Student: The target is polyprenyl p-hydroxybenzoate/phenylacrylic acid decarboxylase from Caldisphaera.

Target sequence: MECDDISVALTGASGIKYGLRLIEVLKQSNISIKGIIYSNSSIEVAKAEEGIEKNSFINILKQYANIYDENDFNSPLASSSNISKCMVICPASMKTIGLIANGIESTLISRAALAHLRLRRPLVVAFRETPLGIAELRNLLRIAHYGGIIMPLSPGFYSNKNNIEDLINFMVGKILDSLNIPNNLYKRWD

Starting minibinder: GLREEMQEFLADFAEELKESAEEYRREGLTNQQIVAKLRFFKEQVEGMVFYVFGPDAEQNQLYREVIARIRELAEERREAVLAQ

Here is the predicted structure of the unmutated complex.
Amino acid sequence: MECDDISVALTGASGIKYGLRLIEVLKQSNISIKGIIYSNSSIEVAKAEEGIEKNSFINILKQYANIYDENDFNSPLASSSNISKCMVICPASMKTIGLIANGIESTLISRAALAHLRLRRPLVVAFRETPLGIAELRNLLRIAHYGGIIMPLSPGFYSNKNNIEDLINFMVGKILDSLNIPNNLYKRWD
Amino acid sequence: GLREEMQEFLADFAEELKESAEEYRREGLTNQQIVAKLRFFKEQVEGMVFYVFGPDAEQNQLYREVIARIRELAEERREAVLAQ
Repeated sequence: MECDDISVALTGASGIKYGLRLIEVLKQSNISIKGIIYSNSSIEVAKAEEGIEKNSFINILKQYANIYDENDFNSPLASSSNISKCMVICPASMKTIGLIANGIESTLISRAALAHLRLRRPLVVAFRETPLGIAELRNLLRIAHYGGIIMPLSPGFYSNKNNIEDLINFMVGKILDSLNIPNNLYKRWD
Repeated sequence: GLREEMQEFLADFAEELKESAEEYRREGLTNQQIVAKLRFFKEQVEGMVFYVFGPDAEQNQLYREVIARIRELAEERREAVLAQ
């Protein structure tokens, strides 16, 4: 599957900067972003982590693609016939992971994600919860069993990098690698 | 306790390895394609288990036992796939 058409979802989990960087890199790489879906909780996280107010957050996202509130079921992304080739949830909240793991399509994000899994299209679920509870571990196992690509986002576990920007680029680079999207975000050694 | 929960998780993992292999074969994947997908699945599970134990995981005996068991189960499944 060639991931030249991607949807990105931002949910209410720590690590909003990873999602924003991913969107920026996709645009710089001329990868089509079919849509950006955001949760109400992601707005709160953007303010708490990055000091970005709601209107600024919305305006930033609009610069890259059409955007949709996760409760907007009028979005084209609500229909499995209109989903993108690949989807990334970054960051993925434990709530969203639970919905996907249990087949619950109560948000646009979980609905589009489940459509990706059903159609065998790539879905990356990037999470940053630490320590991970057993309930969350079992949910992630189920998503991985369905064919989802699980990507832990934990600078704390990889904090031997010299600065946070290099760590963010490393993790975004790993997400792109999992989708077979060429990138030079981090140094590769043989 | 955590040991018992991890034993249940390992049983789930073993079953999901088997189910995934069977599903991929029904989809027409070759033995080598199936092995590659199961290896990727196993690597993801190793990463998830690390985050249950946190930054001191490598010092934890249960973590080391769980990782060793994940690797054994994945190898057993790999061998079973290649034998078909």

Tutor: All structures and binding effects here are computed predictions, not laboratory measurements.

Student: The binder's F9, in helix 1, touches target L137 and L141. In helix 2, F41 touches target L141, A144 and H145, and M48 touches target L140 and I150. True or false: F9Y, F41S and M48V weaken binding.

Tutor: True, predicted binding falls sharply, with no reliable pose. Lost hydrophobic bulk may be responsible. The starting design remains our reference.

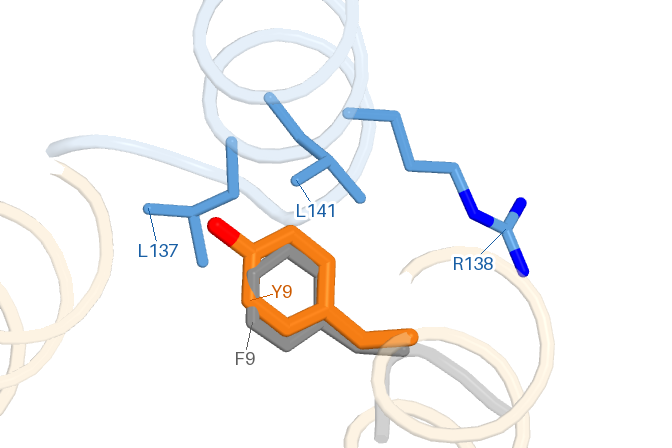
F9Y near target L137, R138 and L141, with the old side chain gray, the new orange and target residues blue. Dashes in these pictures mark polar contacts in a single prediction; the text follows the consensus of the predictions, so the two can differ.

Student: Binder E27 forms a salt bridge with target R120, while V49 and F50 touch target L137 and F157, respectively. Should E27F, V49L and F50Y help?

Tutor: No, expect a decline. Placement is uncertain, but phenylalanine cannot keep that salt bridge.

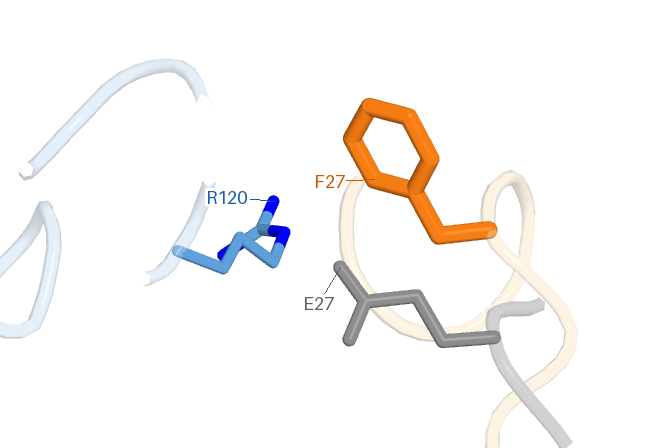
E27F near target R120.

Student: E19 grazes target H145, F40 touches target I149, and Q44 hydrogen-bonds to target I150's backbone. So with E19S, F40Y and Q44F, does binding go down?

Tutor: Yes, predicted binding drops steeply, without a dependable pose. One possible cause is that phenylalanine cannot make glutamine's hydrogen bond.

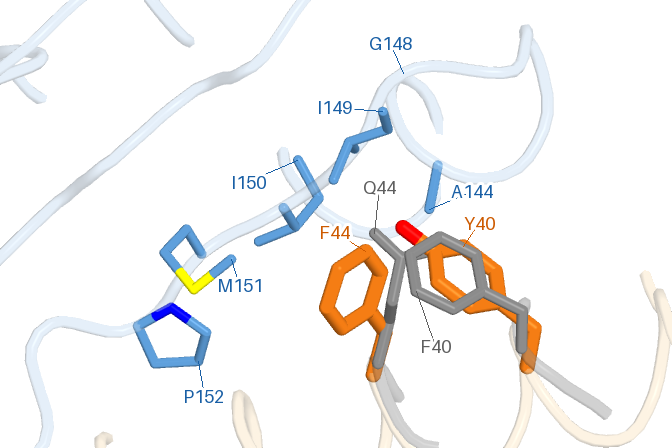
Q44F and F40Y near target G148, I149 and I150.

Student: Y24 has no steady contact, while M48 and V49 cover target L137, L140 and I150. True or false: Y24D, M48R and V49I weaken binding.

Tutor: True, this candidate is predicted to be far worse, and its placement is unresolved. That hydrophobic patch may reject arginine's charge.

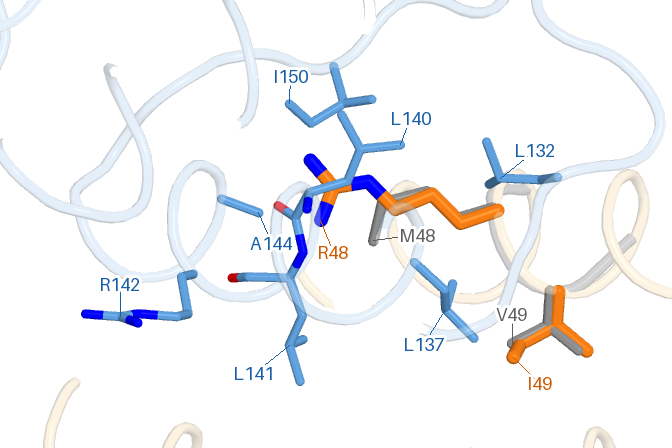
M48R and V49I, laid onto the reference pose, near target L137, L140 and I150.

Student: F9 touches target L137 and L141, Y51 rests against target T130, L132, P152 and S154, and loop residue P55 has no steady partner. Should F9V, Y51G and P55A help?

Tutor: No, expect a decline. V9 keeps both contacts, but G51 retains only a backbone hydrogen bond to target L132. Losing the ring's packing is a plausible cause.

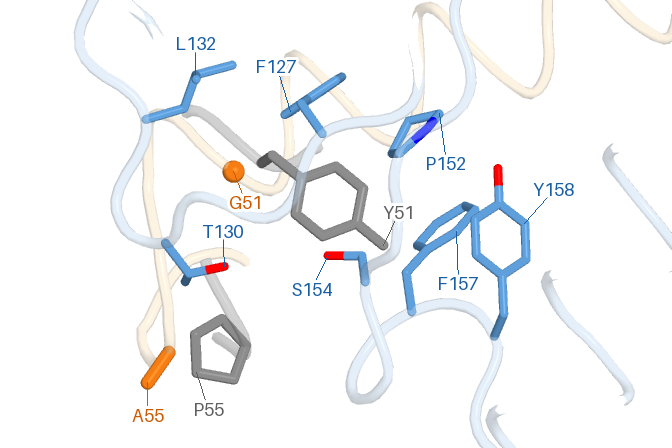
Y51G and P55A near target T130, L132, P152 and S154.

Student: F9 and M48 sit on the target's leucines, and F50 on its F157. With F9P, M48G and F50Q, does binding go down?

Tutor: Yes, the predicted drop is large, and no trustworthy pose emerges. Proline and glycine may destabilize both helices while removing packing.

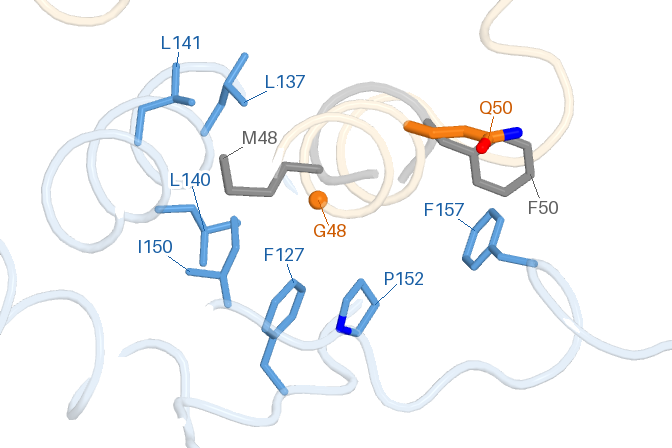
M48G and F50Q near target L140, I150 and F157.

Student: S20 hydrogen-bonds to target H145, while F40 and F41 cover target I149, L141, A144 and H145. True or false: S20H, F40L and F41M weaken binding.

Tutor: True, modelled binding is weaker. The pose is too uncertain to show why.

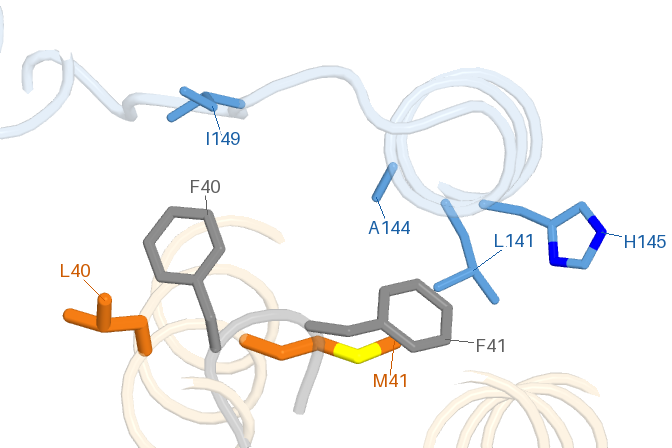
F41M and F40L near target L141, A144, H145 and I149.

Student: F50, in helix 2, leans on target F157. Should F50R alone improve things?

Tutor: Yes, expect a large improvement, making this the reference. R50 still touches F157. Binder E23 trades target R120 for a hydrogen bond to H145, Q44 adds one to target G148's backbone, and M48 reaches target L141. Arginine may suit this spot by packing against the ring while its charge stays solvated.

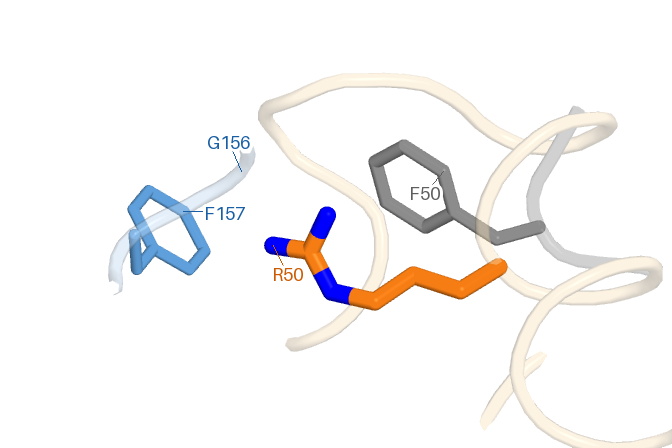
F50R near target G156 and F157.

Student: In helix 1, E19 grazes target H145, Y24 grazes target R120, and E27 pairs with that arginine. With E19L, Y24V and E27N, does binding go down?

Tutor: Yes, it is predicted to drop. L19 still grazes H145, V24 loses contact, and N27 only brushes R120. The missing salt bridge may contribute.

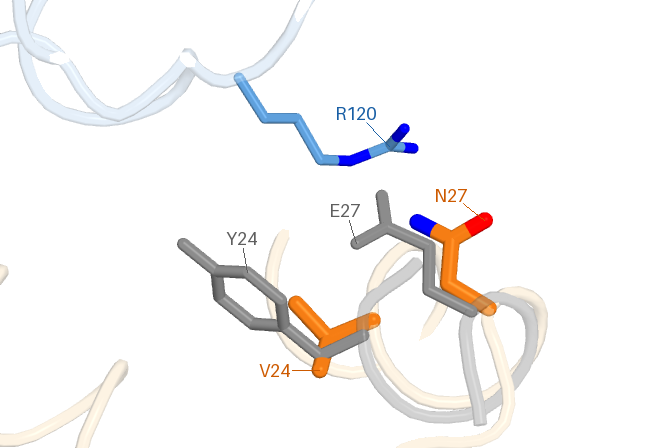
E27N and Y24V near target R120.

Student: M48 now touches target L137, L140, L141 and I150. True or false: M48L weakens binding.

Tutor: False, predicted binding improves, and M48L joins F50R in the reference. L48 keeps all but L141, which binder F13 picks up, while R50 leaves target F157. Leucine may fill the hydrophobic patch with less flexibility to lose than methionine.

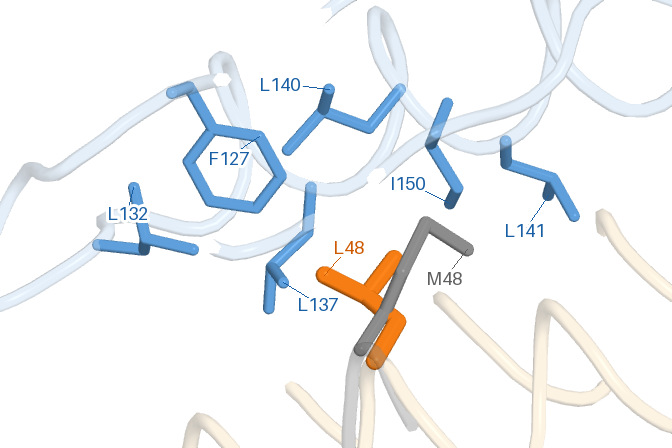
M48L near target L137, L140, L141 and I150.

Student: E8 pairs with target R138, F9 touches target L137 and L141, and L48 touches target L137, L140 and I150. Should E8R, F9M and L48V help?

Tutor: No, expect a large decline. M9 keeps its partners, but R8 loses the salt bridge and the shorter V48 reaches only L137. Either loss could matter.

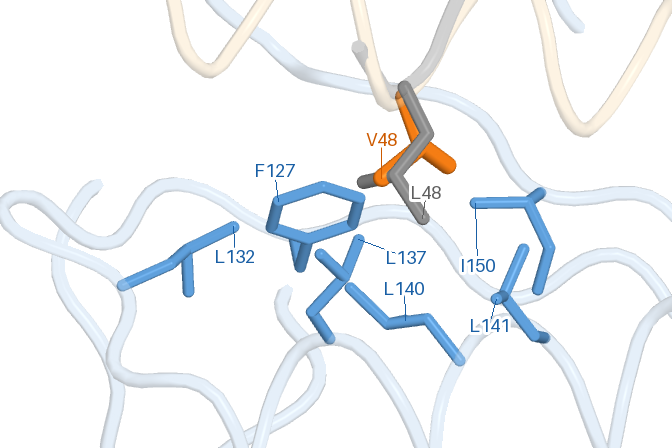
L48V near target L137, L140 and I150.

Student: P55, in the loop, has no steady target contact. So with P55E, does binding go down?

Tutor: Yes, modelled binding drops sharply. E55 just brushes target G156, and binder Y24 loses its packing against target R120. These small changes don't readily explain the drop.

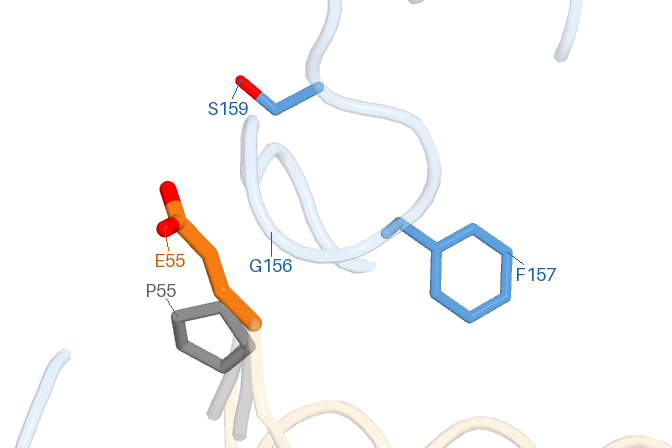
P55E near target G156, F157 and S159.

Student: E16, in helix 1, touches target L141, R142 and H145, while binder R39 and P55 lack steady partners. True or false: E16F, R39E and P55E weaken binding.

Tutor: False, predicted binding is about the same, so the reference stays. F16 keeps those contacts, and neither new glutamate engages the target. Since P55E alone hurts, E16F, R39E or both apparently compensate.

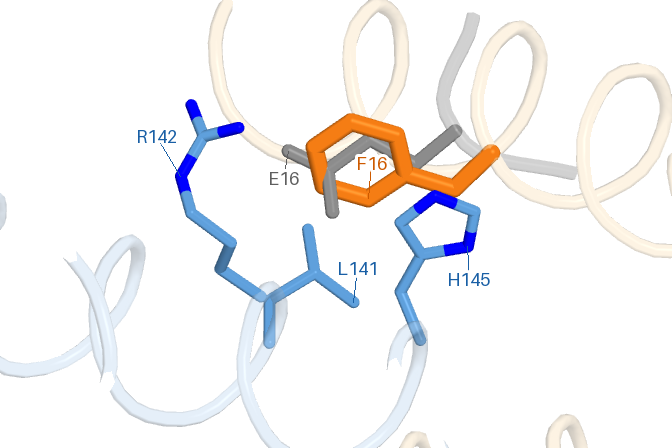
E16F near target L141, R142 and H145.

Student: S20, in helix 1, now rests against target H145. Should S20G improve the binder?

Tutor: No, expect a large decline. G20's backbone hydrogen-bonds to H145, but binder E23 loses its bond there. Glycine may loosen the helix.

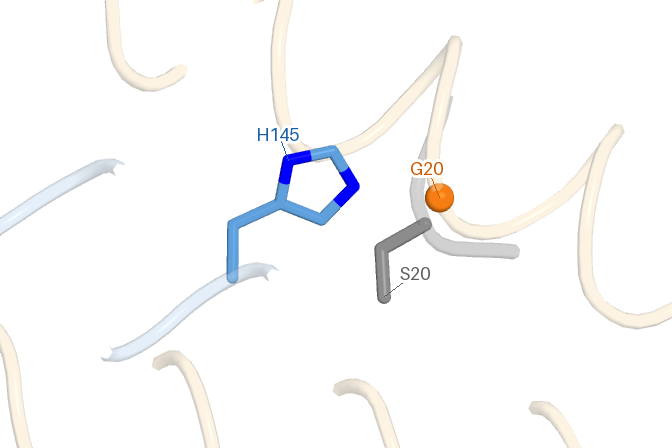
S20G near target H145.

Student: D12, in helix 1, forms a salt bridge with target R138. With D12E, does binding go down?

Tutor: Yes, predicted binding falls steeply. Yet E12 pairs with both target R138 and R142 and touches L141. Its contacts don't explain the result, so extra interactions are no guarantee of improvement.

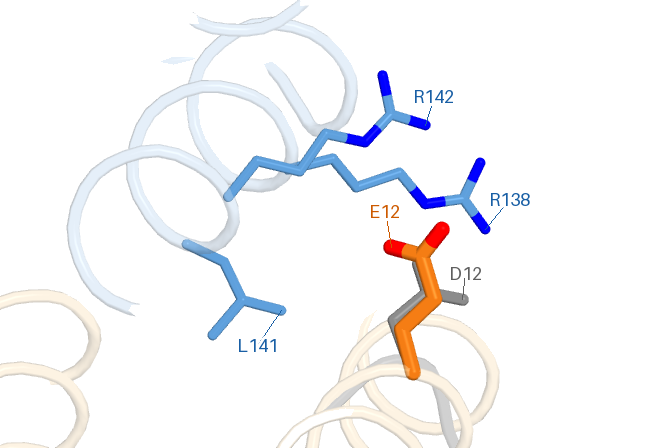
D12E near target R138, L141 and R142.

Student: Y24 lies against target R120. True or false: Y24W weakens binding.

Tutor: True, this candidate is predicted to bind far less well. W24 has no steady contact, perhaps because the larger ring fits poorly beside the arginine.

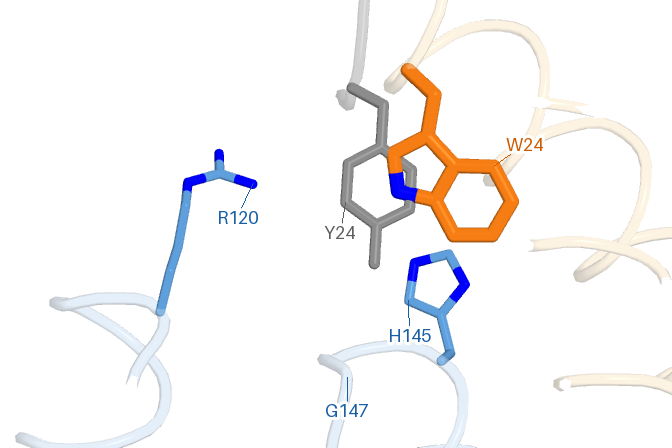
Y24W near target R120, H145 and G147.

Student: Returning to D12 and its salt bridge with target R138, should D12R help?

Tutor: No, expect a large decline. The bridge disappears and R12 sits near target R142, suggesting repulsion. Since glutamate also fares badly, charge is probably only part of the requirement.

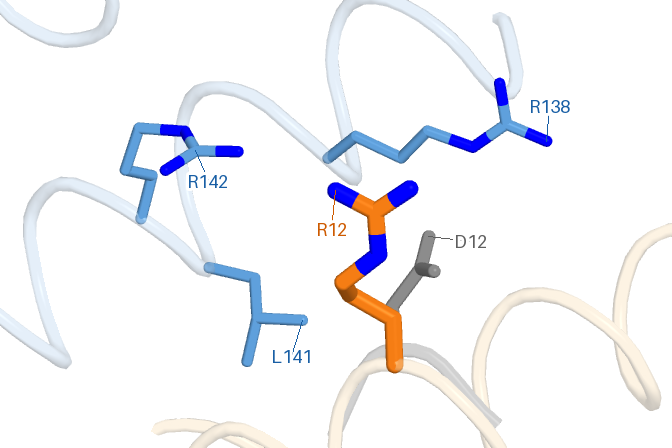
D12R near target R138, L141 and R142.

Student: E8 pairs with target R138, E16 touches target L141, R142 and H145, and V52, in helix 2, touches target L137. With E8D, E16Y and V52Y, does binding go down?

Tutor: No, predicted binding goes up, and this becomes the reference. D8 only grazes R138, Y16 keeps all three partners, and Y52 adds target L132 and G133. Binder E19 and S20 hydrogen-bond to target H145, and E23 returns to target R120. Broader aromatic packing may help, though no mutation can be credited alone.

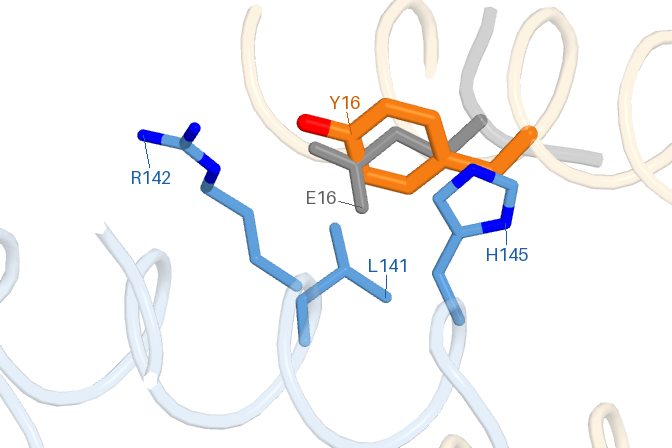
E16Y near target L141, R142 and H145.

Student: Which candidate is best overall?

Tutor: That one, carrying E8D, E16Y, M48L, F50R and V52Y. It is predicted to bind far better than the start, with a confidently modelled interface.

Final sequence: GLREEMQDFLADFAEYLKESAEEYRREGLTNQQIVAKLRFFKEQVEGLVRYYFGPDAEQNQLYREVIARIRELAEERREAVLAQ

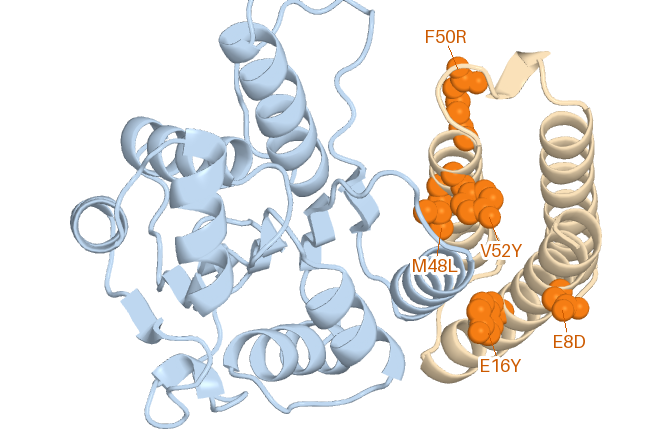
The final complex, with the target pale blue, the binder pale orange and side chains that differ from the start as orange spheres.

Student: What does this target want from a binder?

Tutor: The predictions favor a hydrophobic center, with binder F9, F41, V45 and L48 covering target L137, L140, L141 and A144, and leucine preferred to methionine at 48. Aromatic residues surround it: Y16 against target R142 and H145, F40 against target I149, and Y51 and Y52 around target L132.

They also favor polar partners: aspartate at 12 for target R138, glutamates at 23 and 27 for target R120, E19 and S20 for target H145, and Q44 for the target backbone at G148 and I150. Arginine is strongly preferred to phenylalanine at 50, although it ends up without a steady contact.

Single mutations argue against glutamate or arginine at 12, glycine at 20, tryptophan at 24 and an uncompensated glutamate at 55. Less certainly, combined mutations argue against shrinking or charging position 48, or removing the rings at 41 and 51.